The binder covers a patch on octopus profilin where a helix lies beside several strands. Valines, tyrosines and a proline give this surface a partly nonpolar character, with a serine and several charged side chains among them.

Target sequence: MENPLMILQEILMKTQHVQQAAIVDARSNMVKASSIGFTLDYEALANFQFAFKNPMLIRERGLEYNKMLYTVVRAEPDVVYAKLDKRGIVLVKTNTFIVVATYIEGMYPSVCVEAVERLADYLKFKNK

The starting design is a helical minibinder of 63 residues: GLEEAEKAYKDWLNYFIKLKKKLRKMKEEGSDPKEILKTALEIDFVKDLIEDINDYIIKLKQQ

The two are predicted to dock like this:
Amino acid sequence: MENPLMILQEILMKTQHVQQAAIVDARSNMVKASSIGFTLDYEALANFQFAFKNPMLIRERGLEYNKMLYTVVRAEPDVVYAKLDKRGIVLVKTNTFIVVATYIEGMYPSVCVEAVERLADYLKFKNK
Amino acid sequence: GLEEAEKAYKDWLNYFIKLKKKLRKMKEEGSDPKEILKTALEIDFVKDLIEDINDYIIKLKQQ
């Protein structure tokens, strides 16, 4: 990936319906790009990996992020959607990356989800 | 933009139809009630996405 911060900004942040976002290396958990102030510590990234590996369990447990428990409304090996009231988390895994995005009250969740899926499709088109 | 949103609407509508067919088959086969409920909840979520993106499309066309 030749400019992960530019791709993050042009596809996700420019929509104005993404609160925070990151592109993460799917194998190492190295953050390749992140919006300013996005809290992605070791535990958050480990929880995201667990969700992809255990979709049935995470649907029942919920997804913990930043001391809050989100209800998982979709979970597959490469896609997790979770929500808590008016906020949400969208995770999509490609062969080499994890795309993470959040939305909050006042944002269209559908626009956030669409943007993340479009970024993931772009990465898959590039065989990433 | 408007083009991306309209494509998402169409794609999610197709997925919604697929999920409804899956739910019907699960009920016919006597699948685990917990799995039936989870599929039904996913259908509700996808329906919410469709309604949400439709509202967004309408607002873009009013600009």
């Amino acid at each position: 990936m030749e400019n992960p911060l530019m791709i993050l900004q042009e596809i996700l942040m420019k929509t104005q319906h993404v609160q925070q976002a990151a592109i993460v290396d799917a194998r190492s958990n190295m953050v390749k790009a992140s919006s300013i102030g996005f809290t992605l510590d070791y535990e958050a990234l480990a929880n995201f990996q667990f969700a992809f590996k255990n979709p049935m369990l995470i649907r029942e447990r919920g997804l913990e992020y930043n001391k809050m428990l989100y209800t998982v409304v979709r979970a597959e090996p490469d896609v997790v959607y979770a929500k808590l009231d008016k906020r949400g988390i969208v995770l999509v895994k490609t062969n080499t990356f994890i795309v993470v995005a959040t939305y909050i009250e006042g944002m269209y969740p559908s626009v956030c989800v669409e943007a993340v899926e479009r970024l993931a499709d772009y990465l898959k088109f590039k065989n990433k | 933009g408007l083009e991306e949103a309209e494509k998402a609407y169409k794609d999610w509508l197709n997925y919604f139809i697929k999920l409804k067919k899956k739910l019907r088959k699960m009920k016919e086969e006597g699948s685990d009630p917990k799995e039936i409920l989870k599929t039904a909840l996913e259908i509700d979520f996808v329906k919410d996405l469709i309604e949400d993106i439709n509202d967004y499309i309408i607002k873009l066309k009013q600009q």

All structures and binding effects described here are model predictions, and experiments might show something different.

The binder's first helix meets the target helix around E114 and also reaches strand residue R74. Its second helix runs across the target from R59, over V73 and Y81, to S110 and the loop residue Y108. Each step mutates the working design, meaning the best binder so far, and is judged against it.

We begin with Y56→V in the second helix, where the tyrosine rests against target Y108 and V111. The predicted effect is strongly negative, and the variant has no reliable placement on the target. A short, branched valine probably cannot span the surface that the ring covers.

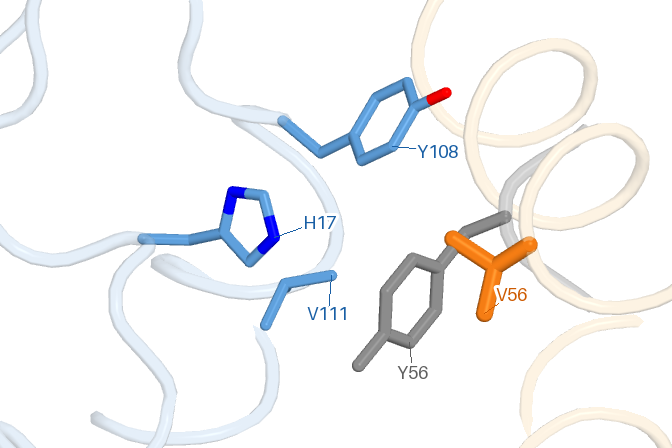
Y56→V, with the old side chain in gray, the new one in orange, and target H17, Y108 and V111 in blue. Here and below, any dashes link polar atoms that lie close in one sampled model; the description keeps to bonds found in a majority of the models.

One turn away, D52→Y replaces an aspartate that lies against target S110 and hydrogen bonds to both its backbone and its side chain. This has a large negative predicted effect. No dependable complex emerges, plausibly because a bulky tyrosine cannot reproduce the bonding geometry of a compact carboxylate.

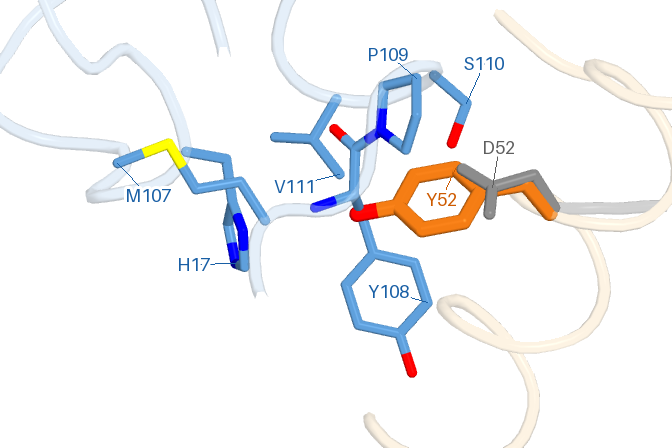
D52→Y laid onto the earlier pose, with target H17, M107, Y108, P109, S110 and V111.

E42→Q removes a charge from the second helix. The glutamate packs against target R74 and forms a salt bridge with it, while also sitting near the like charge of target E76. The effect on predicted binding is strongly negative, and the binder's position becomes uncertain. Since glutamine is nearly the same size, attraction to R74 seems to matter more than any repulsion from E76.

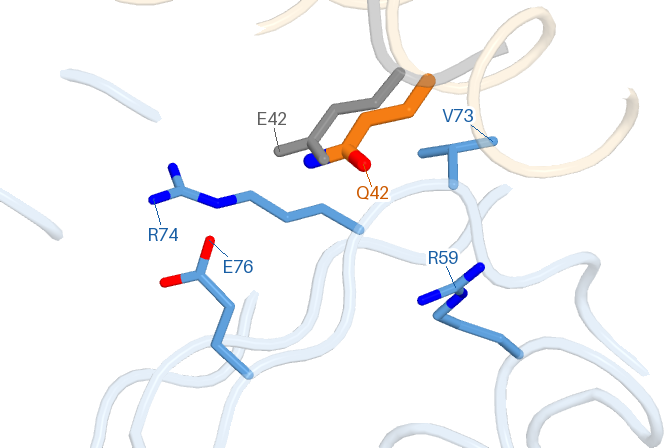
E42→Q beside target R59, V73, R74 and E76.

In the first helix, A8→V enlarges an alanine that touches target E114. The prediction is negative by a wide margin, with no convincing bound arrangement. There may be too little room for the extra methyl groups, and valine is also less suited to a helix.

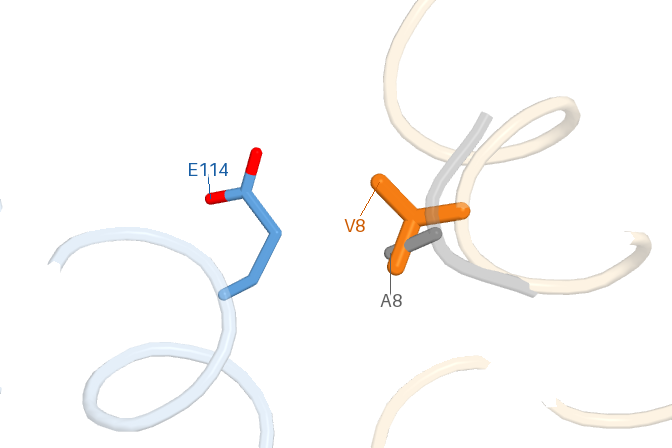
A8→V opposite target E114.

Still on the starting design, W12→F changes a first-helix tryptophan that lies across target S110, V113 and E114. The predicted effect is strongly positive, and this becomes the working design. Phenylalanine keeps the contacts with S110 and V113 and gives up E114, while binder L49 gains target P109. The smaller ring may let the neighboring side chains settle more closely onto the target helix.

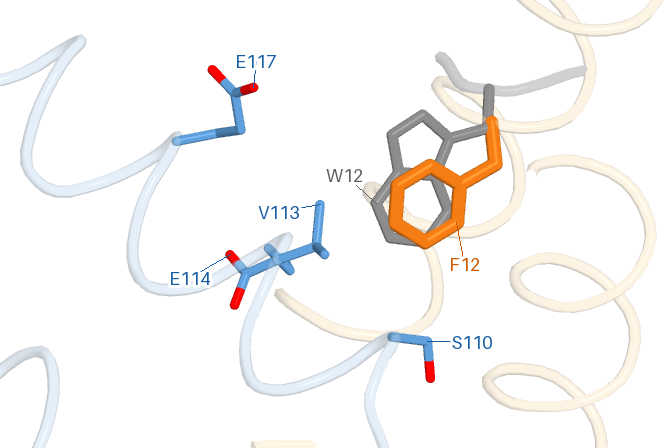
W12→F with target S110, V113, E114 and E117.

F12→T then puts a small polar residue in place of that ring on target S110 and V113. Here the predicted effect is large and negative. The binder can no longer be placed with confidence, which suggests that threonine offers too little nonpolar surface to cover V113.

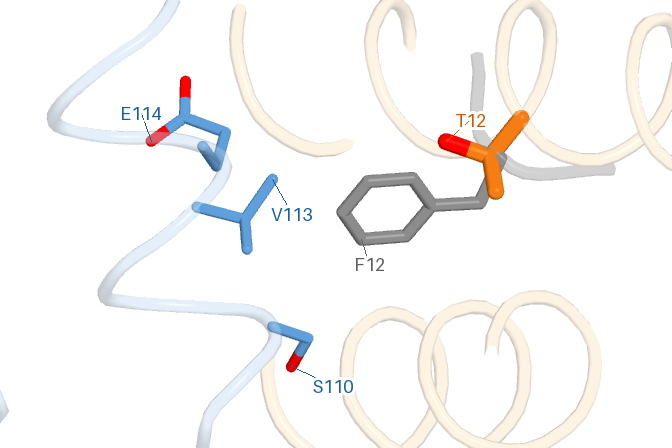
F12→T near target S110, V113 and E114.

The next step combines F12→L, L49→M and K59→Y. Binder F12 and L49 share target S110 and V113, L49 also meets P109, and K59, late in the second helix, only grazes target Y108. Together they have a strongly negative predicted effect. L12 just brushes S110, M49 keeps the leucine's partners, and Y59 finds no lasting contact. Binder F45 gains target P109, but binder D52 loses its packing and hydrogen bonds with S110. That loss and the thinner packing at position 12 are plausible causes, though no single mutation can be blamed.

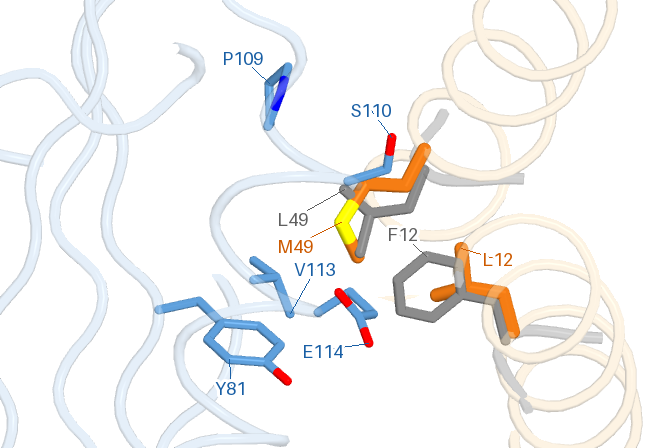
L49→M and F12→L among target Y81, P109, S110, V113 and E114.

Another combination is E4→R, L41→I and K59→F. Beforehand, binder E4 lies against target R118, L41 in the second helix has no consistent partner, and K59 skims target Y108. The predicted effect is positive, so all three join F12 in the working design. R4 touches target E114 and R118, despite sharing the latter's charge. I41 reaches target V73, while F59 remains marginal at Y108. Either the added nonpolar packing or a positive charge near E114 could help, but this step cannot separate them.

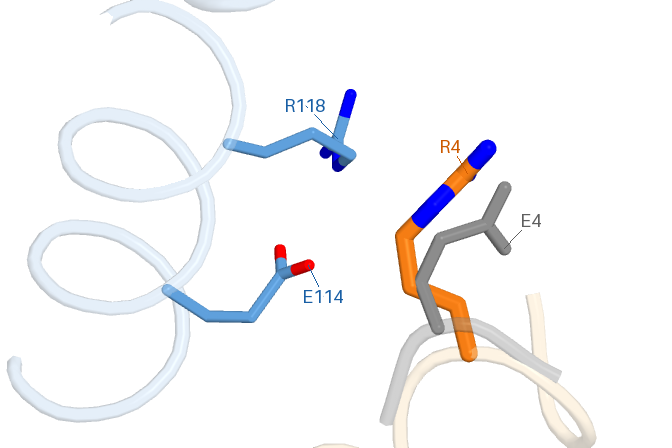
E4→R with target E114 and R118.

I53→A trims a second-helix residue that packs against target S110 and hydrogen bonds to it through the binder's backbone. The predicted effect is about neutral, and the working design keeps isoleucine. Alanine loses the packing but retains the hydrogen bond, which needs no particular side chain. The extra bulk apparently adds little.

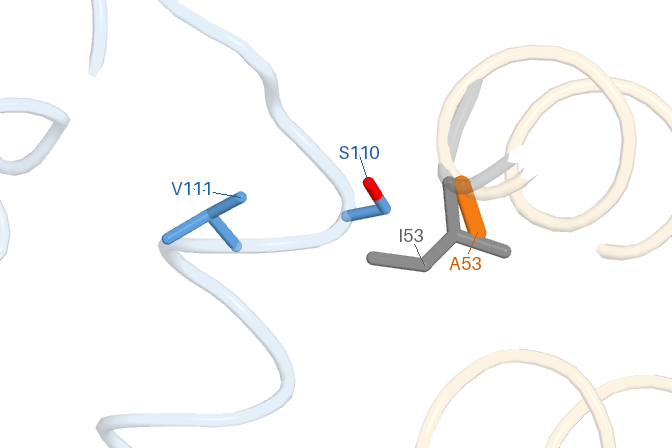
I53→A beside target S110 and V111.

Y56→W tries a larger ring where the tyrosine meets target Y108 and V111. A large negative effect is predicted. Tryptophan keeps both partners and adds target H17, and binder E42 picks up target V73, so the contacts do not explain the result. The shape of the ring or the missing hydroxyl may matter.

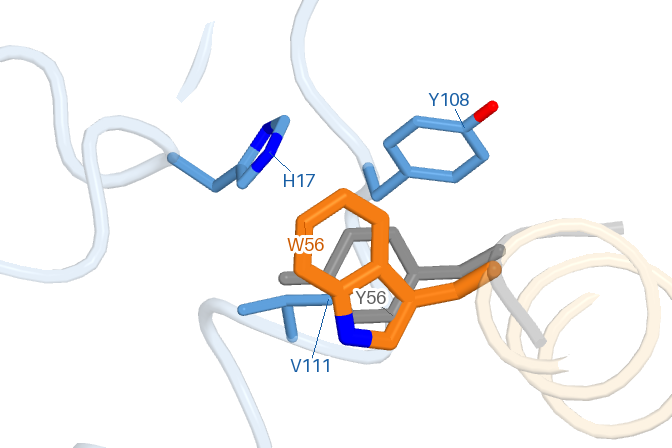
Y56→W against target H17, Y108 and V111.

F12→W restores the original residue where phenylalanine covers target S110 and V113. In the prediction, the effect is negative. Tryptophan regains target E114, but binder R4 loses its contact there, binder Y15 loses a hydrogen bond to target R74, and binder L49 leaves target P109. This agrees with the earlier exchange in the other direction: the larger ring seems to keep its neighbors from seating well.

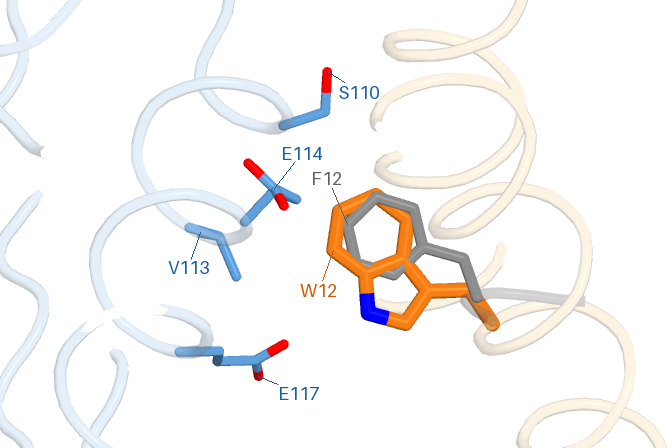
F12→W with target S110, V113, E114 and E117.

Y15→H, F45→Y and L49→H come as a group. Binder Y15 packs against target R74 and hydrogen bonds to it, F45 sits on target V73, Y81 and K83, and L49 covers target P109, S110 and V113. Their joint predicted effect is strongly negative, and the binder shifts on the surface. H15 now hydrogen bonds to target R59. Y45 meets target T71, K83 and L84 and bonds to the backbone of D85, while H49 touches and bonds to K83. At the binder's tip, G1 makes a backbone hydrogen bond to target E114, and R4 trades its packing on E114 and R118 for a salt bridge to E114 and contact with E117. Polar groups probably suit the nonpolar center poorly, although the individual contributions are unknown.

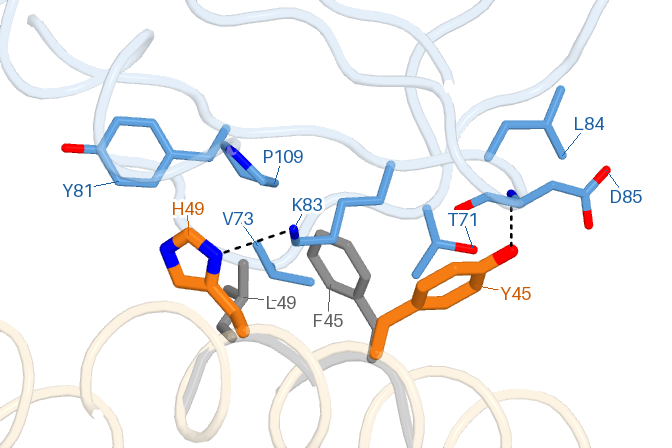
F45→Y and L49→H, with the old binder laid onto the new pose, near target T71, V73, Y81, K83, L84, D85 and P109.

Y56→Q offers a flexible amide in place of the ring on target Y108 and V111. The predicted effect is large and negative. Glutamine keeps only Y108, binder D52 loses its hydrogen bonds to target S110, and binder I41 leaves target V73. Elsewhere on the binder, E42 touches V73, Y15 bonds to target E76, and K22 approaches the like charge of target R59. With smaller, larger and polar replacements all faring poorly, tyrosine appears to provide a specific fit, which may also steady D52.

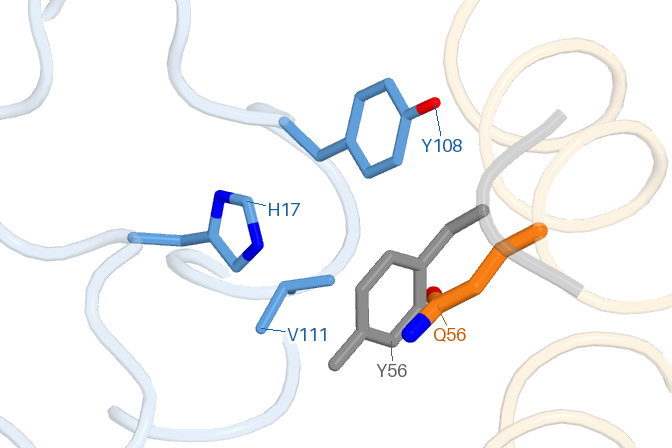
Y56→Q near target H17, Y108 and V111.

K38→F alters a second-helix lysine that leans on target R59 and hydrogen bonds to its backbone. This mutation has a positive predicted effect and enters the working design. The ring gives up the hydrogen bond but stays on R59 and adds target V72, V73 and R74. Covering the valines and the hydrocarbon stems of the arginines probably outweighs the lost bond, and removing a positive charge near those arginines may help too.

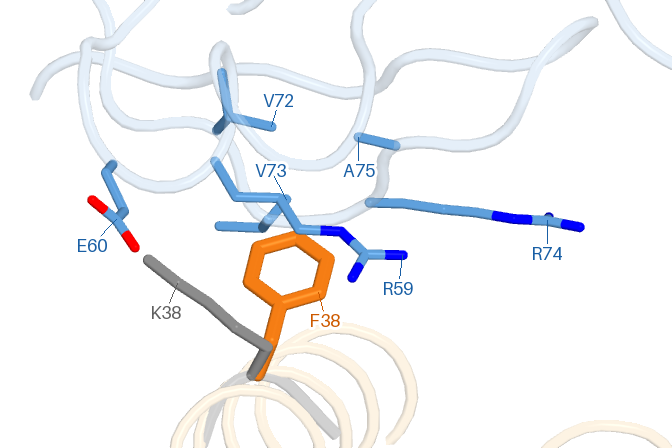
K38→F among target R59, E60, V72, V73, R74 and A75.

R4→L replaces the arginine lying against target E114 and R118. The prediction is essentially unchanged, and R4 stays. Leucine touches only R118, so a positive charge here seems dispensable. Relief from repulsion may offset the lost contact with E114.

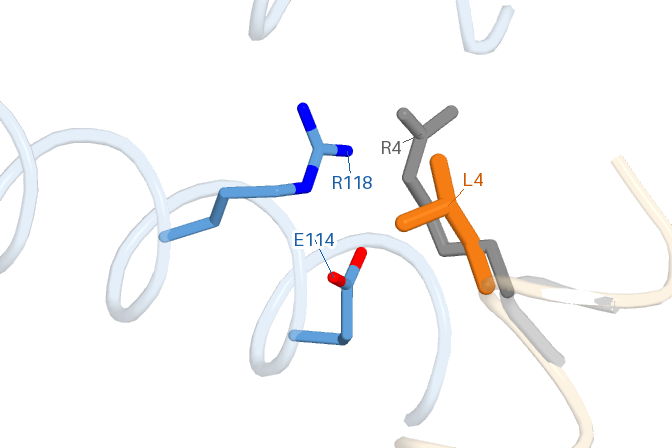
R4→L with target E114 and R118.

F45→I substitutes a branched aliphatic side chain for the ring on target V73, Y81 and K83. Its predicted effect is negative, so phenylalanine is retained. Isoleucine reaches only V73, and binder I41 loses its own contact with that valine. Nonpolar character alone seems insufficient without the reach of the ring.

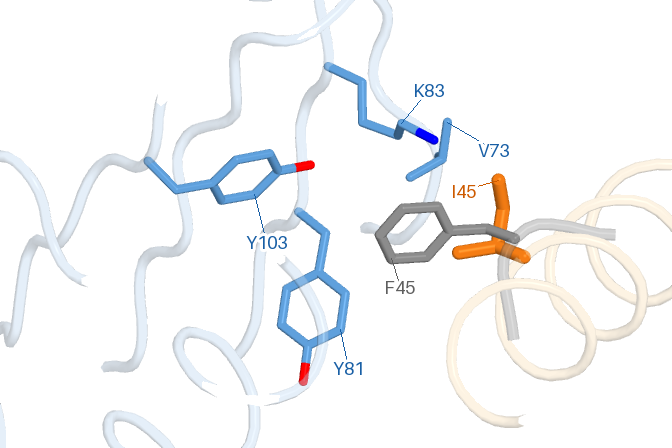
F45→I beside target V73, Y81, K83 and Y103.

The best design overall carries E4→R, W12→F, K38→F, L41→I and K59→F. Their combined predicted effect relative to the start is strongly positive, and the interface is modelled with confidence.

Final sequence: GLERAEKAYKDFLNYFIKLKKKLRKMKEEGSDPKEILFTAIEIDFVKDLIEDINDYIIFLKQQ

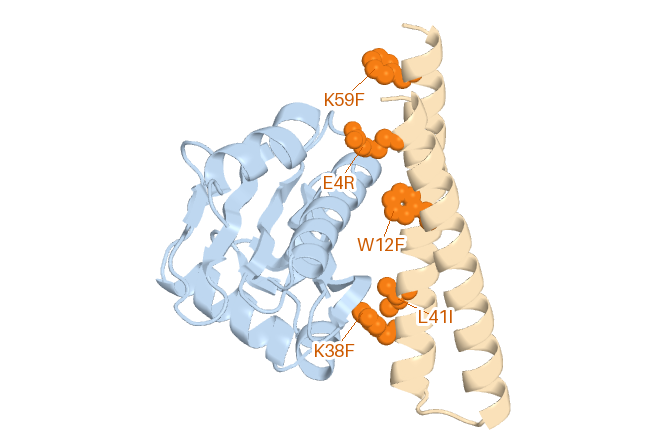
The final complex, with the target in pale blue, the binder in pale orange, and side chains that differ from the start as orange spheres.

For this target, the predictions favor a well-fitted nonpolar center with polar anchors on either side. On the binder, F12 and L49 cover the target helix at S110 and V113, while F38, I41 and F45 cover the strands around target V73. Phenylalanine is the preferred residue among those tried at 12, 38 and 45. The anchors are an acidic side chain at 42 for target R74, supported by binder Y15, and an aspartate at 52 for target S110. Position 56 favors tyrosine against target Y108 and V111, and position 8 favors a small residue. Positions 4 and 53 tolerate some change, and 59 makes little contact.

The predictions argue against neutralizing binder E42, adding bulk at 8 or 52, replacing Y56, shortening F45, or making the center polar. They also caution against choosing a side chain just because it touches more of the target: tryptophan does so at both 12 and 56, and at both the smaller ring is predicted to bind better.